# Antibody Fv design against a bacterial 4-vinyl reductase 4VR domain-containing protein

Target sequence: MEKFNFKWSDLGDLAEGRPNLGMDTSVEVYRLMQYTMRAVLEKEFGDQKTREILVKAGRLAGVEFCTNILDKSLEVNKFIAQLHEKLLEFKIGVLKVEKMDHDFVKVIVTVSEDLDCSGLPVSGNTVCDYDEGFFQGIFETYTSQNFVVKEIDCWSTGERTCRFTINKNLIEG

Starting Fv, numbered sequentially along each chain: VH: QVQLVESGGNVVQPGRSLRLSCTASGFTFSNSSMHWVRQAPDKGLEWVAIILGDGYFTFYADSVKGRFTISRDNSKDTLYLQMNSLRAEDTAVYYCAKGGPSVSPYWTLDVWGQGTTVTVSS VL: DIQMTQSPSTLSASVGDRVTITCRASQSVDKSLAWYQQKPGKAPKLLIYKASILQSGVPSRFSGSGSGTEFTLTISGLQPDDFATYYCQQLKGSDTFGQGTKVEIK

Folding the sequences together gives this model.
Amino acid sequence: MEKFNFKWSDLGDLAEGRPNLGMDTSVEVYRLMQYTMRAVLEKEFGDQKTREILVKAGRLAGVEFCTNILDKSLEVNKFIAQLHEKLLEFKIGVLKVEKMDHDFVKVIVTVSEDLDCSGLPVSGNTVCDYDEGFFQGIFETYTSQNFVVKEIDCWSTGERTCRFTINKNLIEG
Amino acid sequence: QVQLVESGGNVVQPGRSLRLSCTASGFTFSNSSMHWVRQAPDKGLEWVAIILGDGYFTFYADSVKGRFTISRDNSKDTLYLQMNSLRAEDTAVYYCAKGGPSVSPYWTLDVWGQGTTVTVSS
Amino acid sequence: DIQMTQSPSTLSASVGDRVTITCRASQSVDKSLAWYQQKPGKAPKLLIYKASILQSGVPSRFSGSGSGTEFTLTISGLQPDDFATYYCQQLKGSDTFGQGTKVEIK
Repeated sequence: MEKFNFKWSDLGDLAEGRPNLGMDTSVEVYRLMQYTMRAVLEKEFGDQKTREILVKAGRLAGVEFCTNILDKSLEVNKFIAQLHEKLLEFKIGVLKVEKMDHDFVKVIVTVSEDLDCSGLPVSGNTVCDYDEGFFQGIFETYTSQNFVVKEIDCWSTGERTCRFTINKNLIEG
Repeated sequence: QVQLVESGGNVVQPGRSLRLSCTASGFTFSNSSMHWVRQAPDKGLEWVAIILGDGYFTFYADSVKGRFTISRDNSKDTLYLQMNSLRAEDTAVYYCAKGGPSVSPYWTLDVWGQGTTVTVSS
Repeated sequence: DIQMTQSPSTLSASVGDRVTITCRASQSVDKSLAWYQQKPGKAPKLLIYKASILQSGVPSRFSGSGSGTEFTLTISGLQPDDFATYYCQQLKGSDTFGQGTKVEIK
């Protein structure tokens, strides 16, 4: 069993700490942190392990985001509408729903202007592992069920939006 | 400072169409969900339609689904309600309302317009 | 749809009284409930959101409580300005209002 010890309160009191600079920073600062961390992890552990680590980190973030920022009591359509608006507010991206059954067995979403990958050059590989974890954490927290999330289109694969499949994991539990 | 002003209410015959407008000022229009709520004479409040700040999601009450269309023009800070196939039971004062900030509570109606009256009669 | 039922429909009270208005949901809405005040010929005004939090500028004599299916709005020390109709609204799903409670002067 993986041990999760990250909590939203670990982000600190940002209003107290940043009374003049506020809550915003640049996309470059965010990407410098994530991309340099990915580069070092890839050198240390290889590509596959690095992707797994980033998915796990994203999942921790998604669990805390859903618990602290989203309202789990909302009915599904309203919950997804709130998710759309909160992702815009945090400038994570523009979420759109391509497919969603009411049981979440199969869900397909796109994220345009994705914080992690929009504007990246084509490399042939998907790179939004953190986003995969993030959506996994959100949907698992909302439903109390397990999900498998995969990015199937990305800026880095030649598309102009990031597309994710979010599928309920129906295997024994 | 935040202000919502409805217009377009009229007396119309059943089966006709009408378009309501709501002009917003004093806040960043594109950041707020916008709502239509109606009140028939001597009756309570009835939610009609919702549109998100960027217009991506819309929701309708069952009583108007398929007949009414909510839309917005964020370049003009204006909300619309296109009402087709009007019926006598659509007679009401129609209020434009602003959803509260994106912080909880989600979609409470913190500012309302003065209302515009729609009467559907022969 | 979640149905909201308010009671009483009409309430007669005097200035200075404590009044309590009840709102019952047909299924749990957790704390996703708001209260509105409407005076004749005027638009509604938000009083309370998230069941118990006062909107900015609302007098402290107004309070809300409850969770799940049962909610109350309490006015302690009723003032002349408080004679109005009060509505609850659930915000969990397809938004629905209660039918209203009219508070009249005795």

All structures and binding outcomes here are predictions from modeled complexes, not measurements.

## Heavy-chain G53S/Y106L, light-chain K31S

These replacements probably improve binding, and the variant becomes the running best. In CDR-H2, G53 only grazes target E85, whereas serine hydrogen-bonds to it through both backbone and side chain. In CDR-H3, L106 gives up tyrosine's hydrogen bonds to target A81, Q82 and E85 but still packs against the last two. Light-chain 31 makes no steady contact either way. The serine is a plausible source of the gain, though it isn't tested alone.

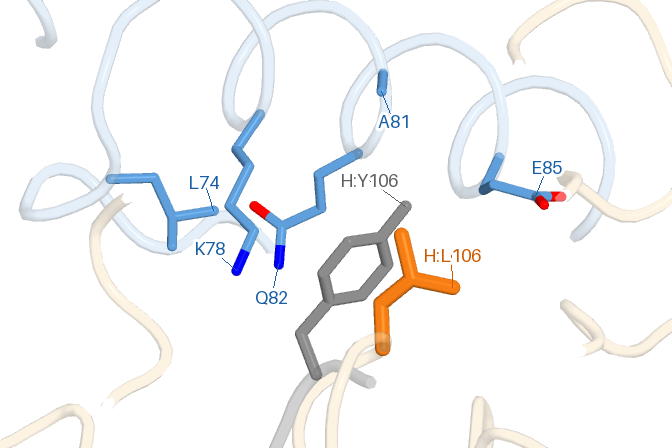
Heavy-chain Y106L, with the old side chain gray, the new one orange, and target residues including A81, Q82 and E85 blue. These views use one predicted model apiece and draw its polar contacts as dashes; some don't hold up in repeat predictions, and the text doesn't count them.

## Heavy-chain L52I/Y56H, light-chain S32K

The model says this set weakens the interface. H56 still rests on target H84 and K96, but loses tyrosine's hydrogen bond to the V97 backbone. I52 shifts from target A81 toward H84, and neighboring S53 loses its backbone bond to E85. Light-chain K32 gains a salt bridge to target D71, apparently too little to compensate.

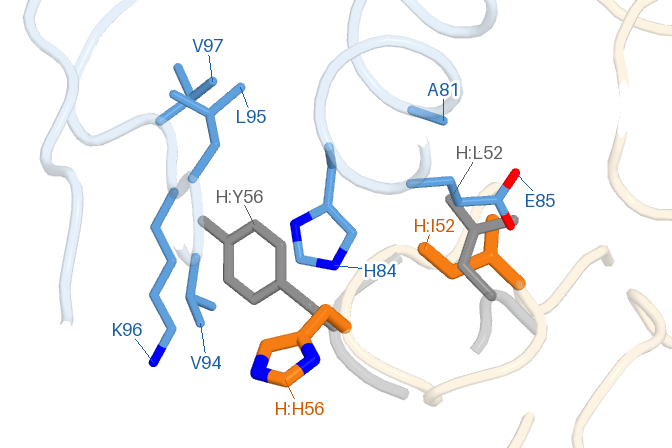
Heavy-chain Y56H/L52I near target A81, H84, E85, K96 and V97.

## Heavy-chain D54N/F59S/L106P, light-chain G93P

With these in place, the binder is predicted to fall far below the running best. The model can't place it reliably, so there are no new contacts to compare. F59S removes a ring from target N77 and A81, while the prolines may distort two loops that reach the target.

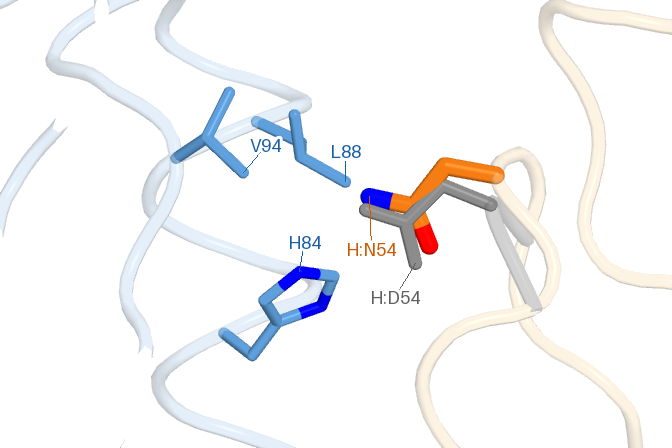
Heavy-chain D54N near target H84, L88 and V94.

## Heavy-chain S33G/Y56R, light-chain D30E/L91Q

My guess from the model is that this variant weakens binding. R56 touches target H84 and V94, but loses K96 and the V97 hydrogen bond. A positive side chain may be unwelcome beside that lysine. The other three positions keep essentially the same contacts.

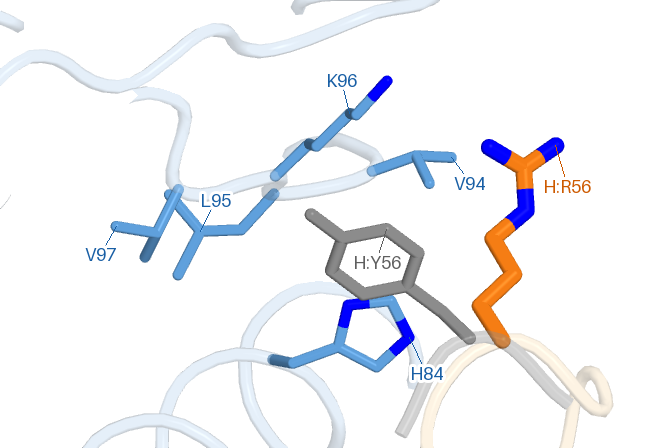
Heavy-chain Y56R near target H84, V94, K96 and V97.

## Heavy-chain Y56D/F57S, light-chain L91Y

Here's what the model expects of this set: much lower affinity. D56 has no steady contact and S57 only brushes target H84, so two aromatic rings vanish from the face of that helix. Light-chain Y91 adds packing against target L74, but any benefit seems swamped.

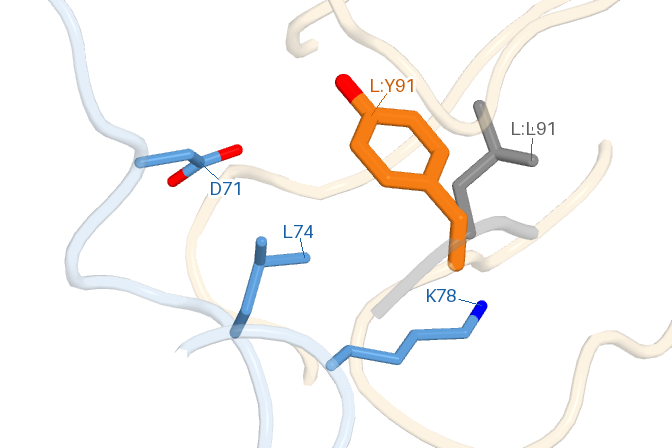
Light-chain L91Y near target D71, L74 and K78.

## Heavy-chain N31K/L109A, light-chain D30K

These replacements probably improve binding and are carried forward. The contacts don't really explain why. Light-chain K30 sits against target S73 as aspartate did, heavy-chain 109 has no steady contact, and heavy-chain K31 even puts a like charge near target K91. Elsewhere, heavy-chain F59 picks up target K78, while light-chain K92 lets go of S73.

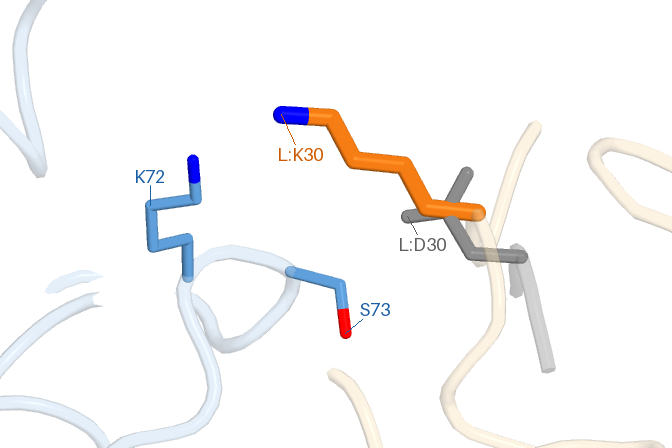
Light-chain D30K near target K72 and S73.

## Heavy-chain S33A, light-chain S32A/L91Y/S94N

The model says this set strengthens the interface, making it the running best. Y91 in CDR-L3 keeps the backbone hydrogen bond to target K78 and lays its ring against L74, a good match for a hydrophobic side chain. A32 gives up hydrogen bonds to target D71 and S73, but neighboring S31 now bonds to S73. The other two replacements barely engage the target. With the heavy-chain aromatics intact this time, Y91 may be paying off.

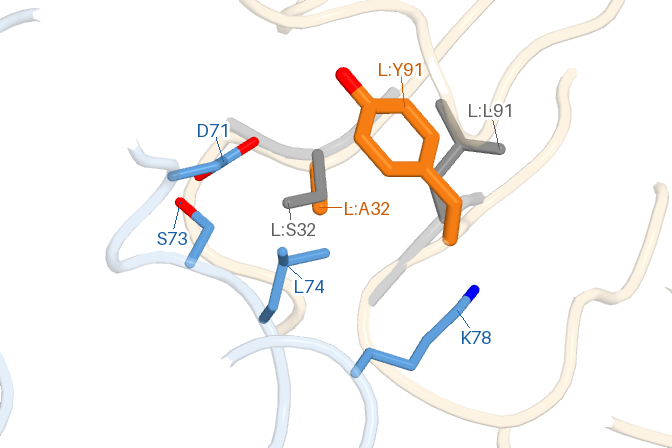
Light-chain L91Y/S32A near target D71, S73, L74 and K78.

## Heavy-chain Y56W/F57I/F59S/V103I

With these in place, the modeled binder badly underperforms the running best. W56 preserves packing on target H84 and K96, but I57 keeps only A81, losing I80 and H84, and S59 leaves N77, K78 and A81. I103 also loses valine's contact with target I69 and backbone bond to K86. Stripping both phenylalanines off the helix is the likeliest problem.

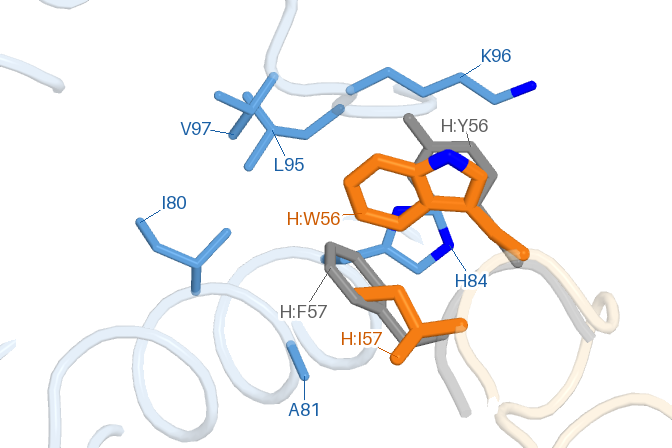
Heavy-chain Y56W/F57I near target I80, A81, H84 and K96.

## Heavy-chain D54N/F57Y/V103N

My guess from the model is that binding stays about the same, so the running best stands. N54 retains the hydrogen bond to target H84, and Y57 still covers A81 and H84, though the I80 and L88 contacts go. N103 makes no steady contact, suggesting that valine's contribution is modest.

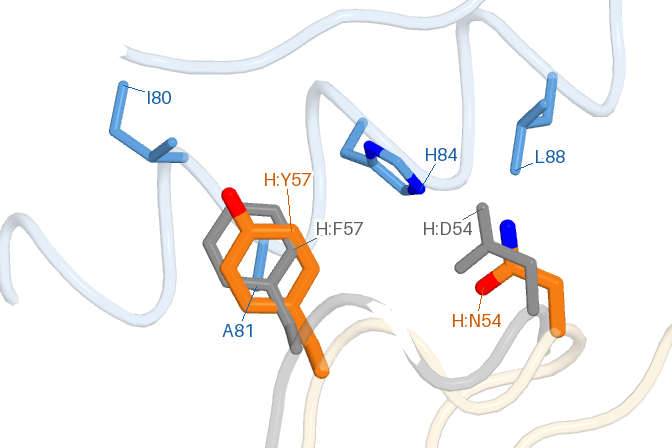
Heavy-chain F57Y/D54N near target I80, A81, H84 and L88.

## Heavy-chain S53L/L106A, light-chain Y91F

Here's the predicted effect: affinity drops sharply. L53 presses against target E85 but loses serine's hydrogen bonds, and A106 is too short to pack against Q82 and E85. That likely leaves the glutamate's charge poorly accommodated. Light-chain F91 keeps tyrosine's contacts, so it is the weaker suspect.

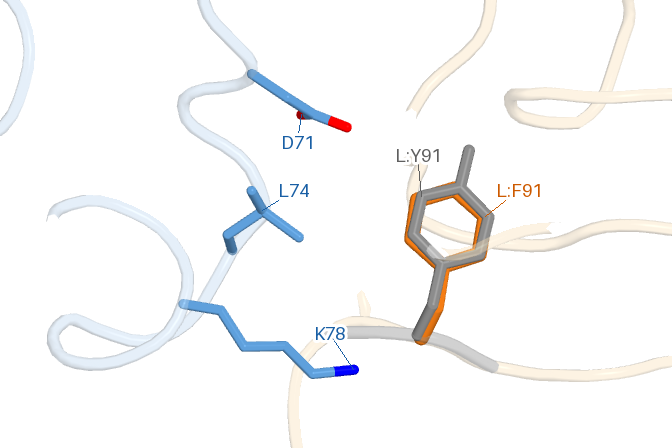
Light-chain Y91F near target D71, L74 and K78.

## Heavy-chain F59Y/S104A, light-chain G93E

This variant probably impairs binding. Y59 gains a hydrogen bond to the target's N77 backbone but stops packing on N77 and K78, while heavy-chain F57 slips off I80. Light-chain E93 keeps its backbone bond to K78 and lies against target E75, and A104 loses only a glancing contact. The added hydroxyl at 59 may cost more in fit than it earns.

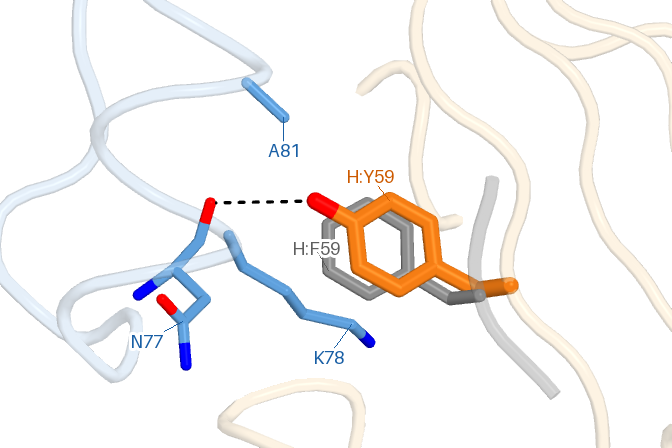
Heavy-chain F59Y near target N77, K78 and A81.

## Heavy-chain L52I/D54S, light-chain G93K

The model says these leave the interface about as strong, and they aren't kept. S54 still hydrogen-bonds to target H84, and I52 trades A81 and E85 for H84. Light-chain K93 touches target E75 and retains the backbone bond to K78. Position 54 apparently needs no negative charge.

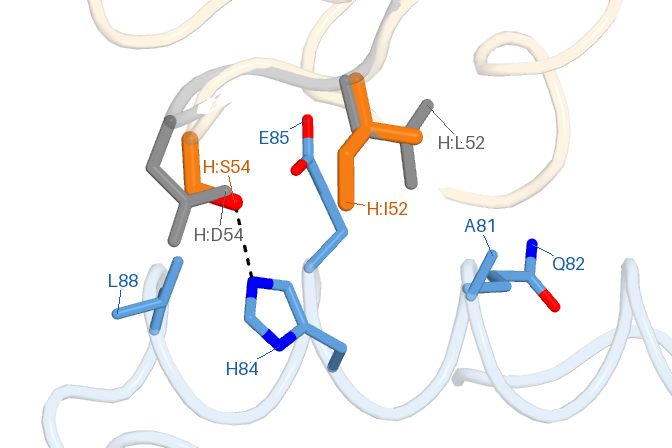
Heavy-chain D54S/L52I near target A81, H84, E85 and L88.

## Heavy-chain F59Y, light-chain K92Y/D95N

With these in place, the binder is expected to underperform the running best. Y59 again bonds to the target's N77 backbone, now without any packing. N95 turns the salt bridge with target K78 into a neutral hydrogen bond. Both losses plausibly outweigh Y92's extra contact with target S73 and E75.

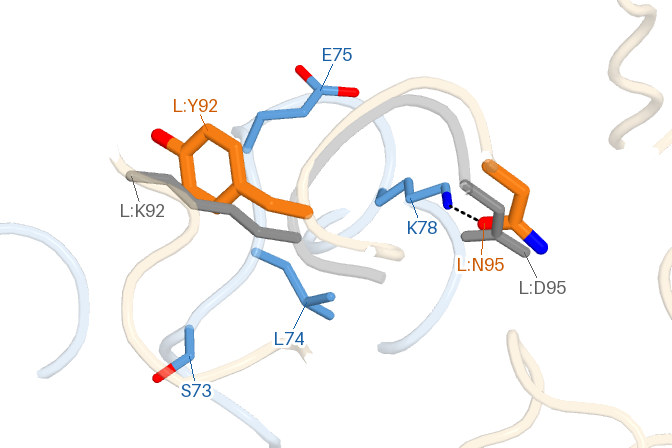
Light-chain K92Y/D95N near target S73, L74, E75 and K78.

## Heavy-chain L106I, light-chain V29R/G93D

My guess from the model is that binding is roughly unchanged, so the running best stays. I106 packs against target Q82 and E85 just as leucine does, and R29 remains peripheral. D93 keeps the backbone bond to target K78 and touches E75 without an obvious penalty for the like charge.

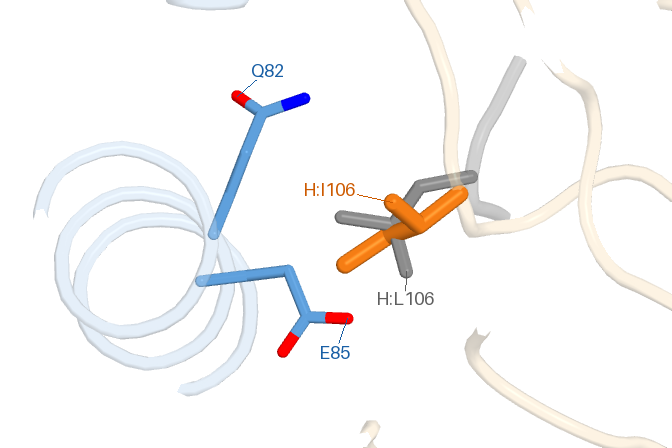
Heavy-chain L106I near target Q82 and E85.

## Heavy-chain A33V, light-chain S31A/D95P

Here's what this set does in the model: it lowers affinity. P95 forfeits the salt bridge to target K78, and A31 lacks the hydroxyl that bonded to target S73, keeping only its backbone bond. V33 adds packing against target E85, seemingly a poor exchange for those polar interactions.

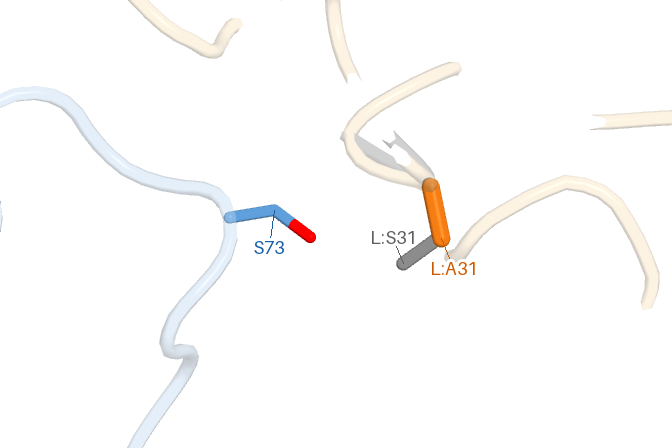
Light-chain S31A near target S73.

## Heavy-chain S32D/D54F/L106F

These replacements probably impair binding. F54 abandons the hydrogen bond to target H84 for contacts with E85 and L88, F106 extends to K86, and D32 makes no steady contact. The bulkier rings may displace CDR-H2, since S53 loses its side-chain bond to target E85, Y56 leaves K96, and F57 leaves I80.

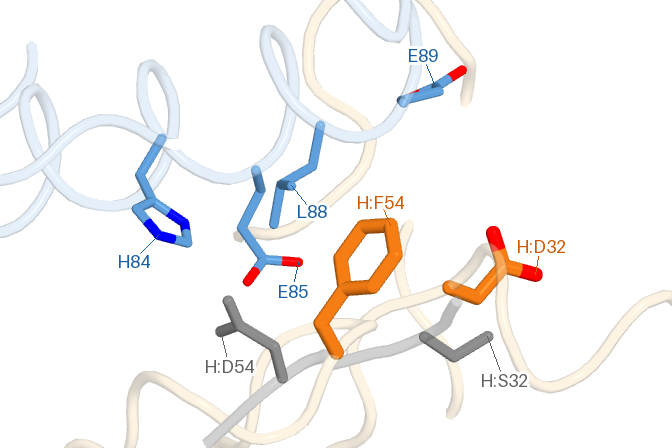
Heavy-chain D54F/S32D near target H84, E85, L88 and E89.

## Heavy-chain F59L/V103L/S104W, light-chain K92R

The model says this set weakens the interface. L59 holds only target K78, losing N77 and A81, and L103 loosens its hold on I69 and K86. W104 reaches target N68, L70 and D71, and light-chain R92 bonds to the S73 backbone, although light-chain S31 loses its side-chain bond to S73. New contacts at the edge apparently don't replace the lost helix packing.

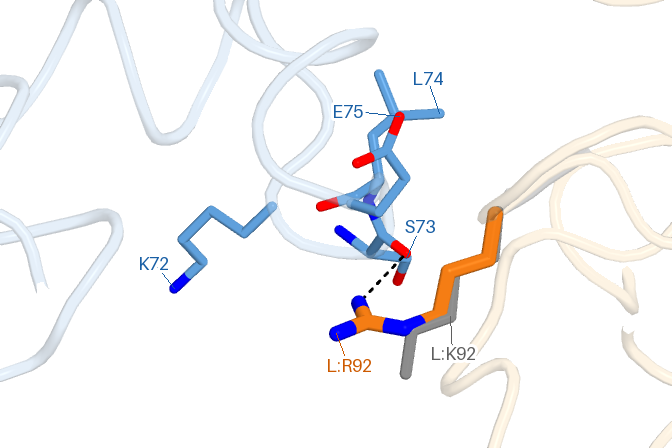
Light-chain K92R near target S73, L74 and E75.

## The resulting design

The overall best carries heavy-chain N31K/S33A/G53S/Y106L/L109A and light-chain D30K/K31S/S32A/L91Y/S94N. It is predicted to bind far better than the start, with a confidently modeled interface.

Final sequence: VH: QVQLVESGGNVVQPGRSLRLSCTASGFTFSKSAMHWVRQAPDKGLEWVAIILSDGYFTFYADSVKGRFTISRDNSKDTLYLQMNSLRAEDTAVYYCAKGGPSVSPLWTADVWGQGTTVTVSS VL: DIQMTQSPSTLSASVGDRVTITCRASQSVKSALAWYQQKPGKAPKLLIYKASILQSGVPSRFSGSGSGTEFTLTISGLQPDDFATYYCQQYKGNDTFGQGTKVEIK

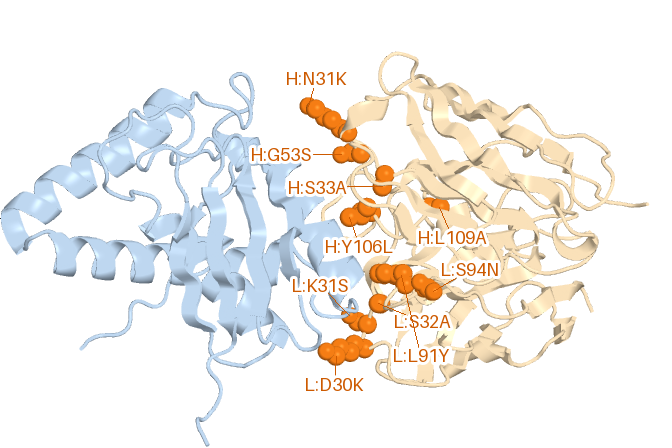
The whole final complex, with the target pale blue, the binder pale orange, and side chains that differ from the start as orange spheres.

## What this target wants

The predictions favor aromatic cover on the target helix around N77 to H84: heavy-chain Y56, phenylalanine or tyrosine at 57, and F59. Heavy-chain W107 also packs there but is never varied. Small polar residues suit the adjacent positions, with serine at heavy-chain 53 bonding to target E85, and aspartate, asparagine or serine at 54 bonding to H84. Leucine or isoleucine fits heavy-chain 106, against target Q82 and E85.

On the light chain, the predictions favor S31 at target S73, an aromatic at 91 against L74, and D95 paired with K78. Positions 91 to 93 also supply backbone hydrogen bonds to target E75 and K78, with 93 tolerating lysine or aspartate.

Avoid stripping the CDR-H2 rings, putting bulk at heavy-chain 53 or 54, shrinking heavy-chain 106 to alanine, removing the light-chain D95 charge, or adding prolines to the contact loops. Since replacements always come in groups, each of these preferences is an inference.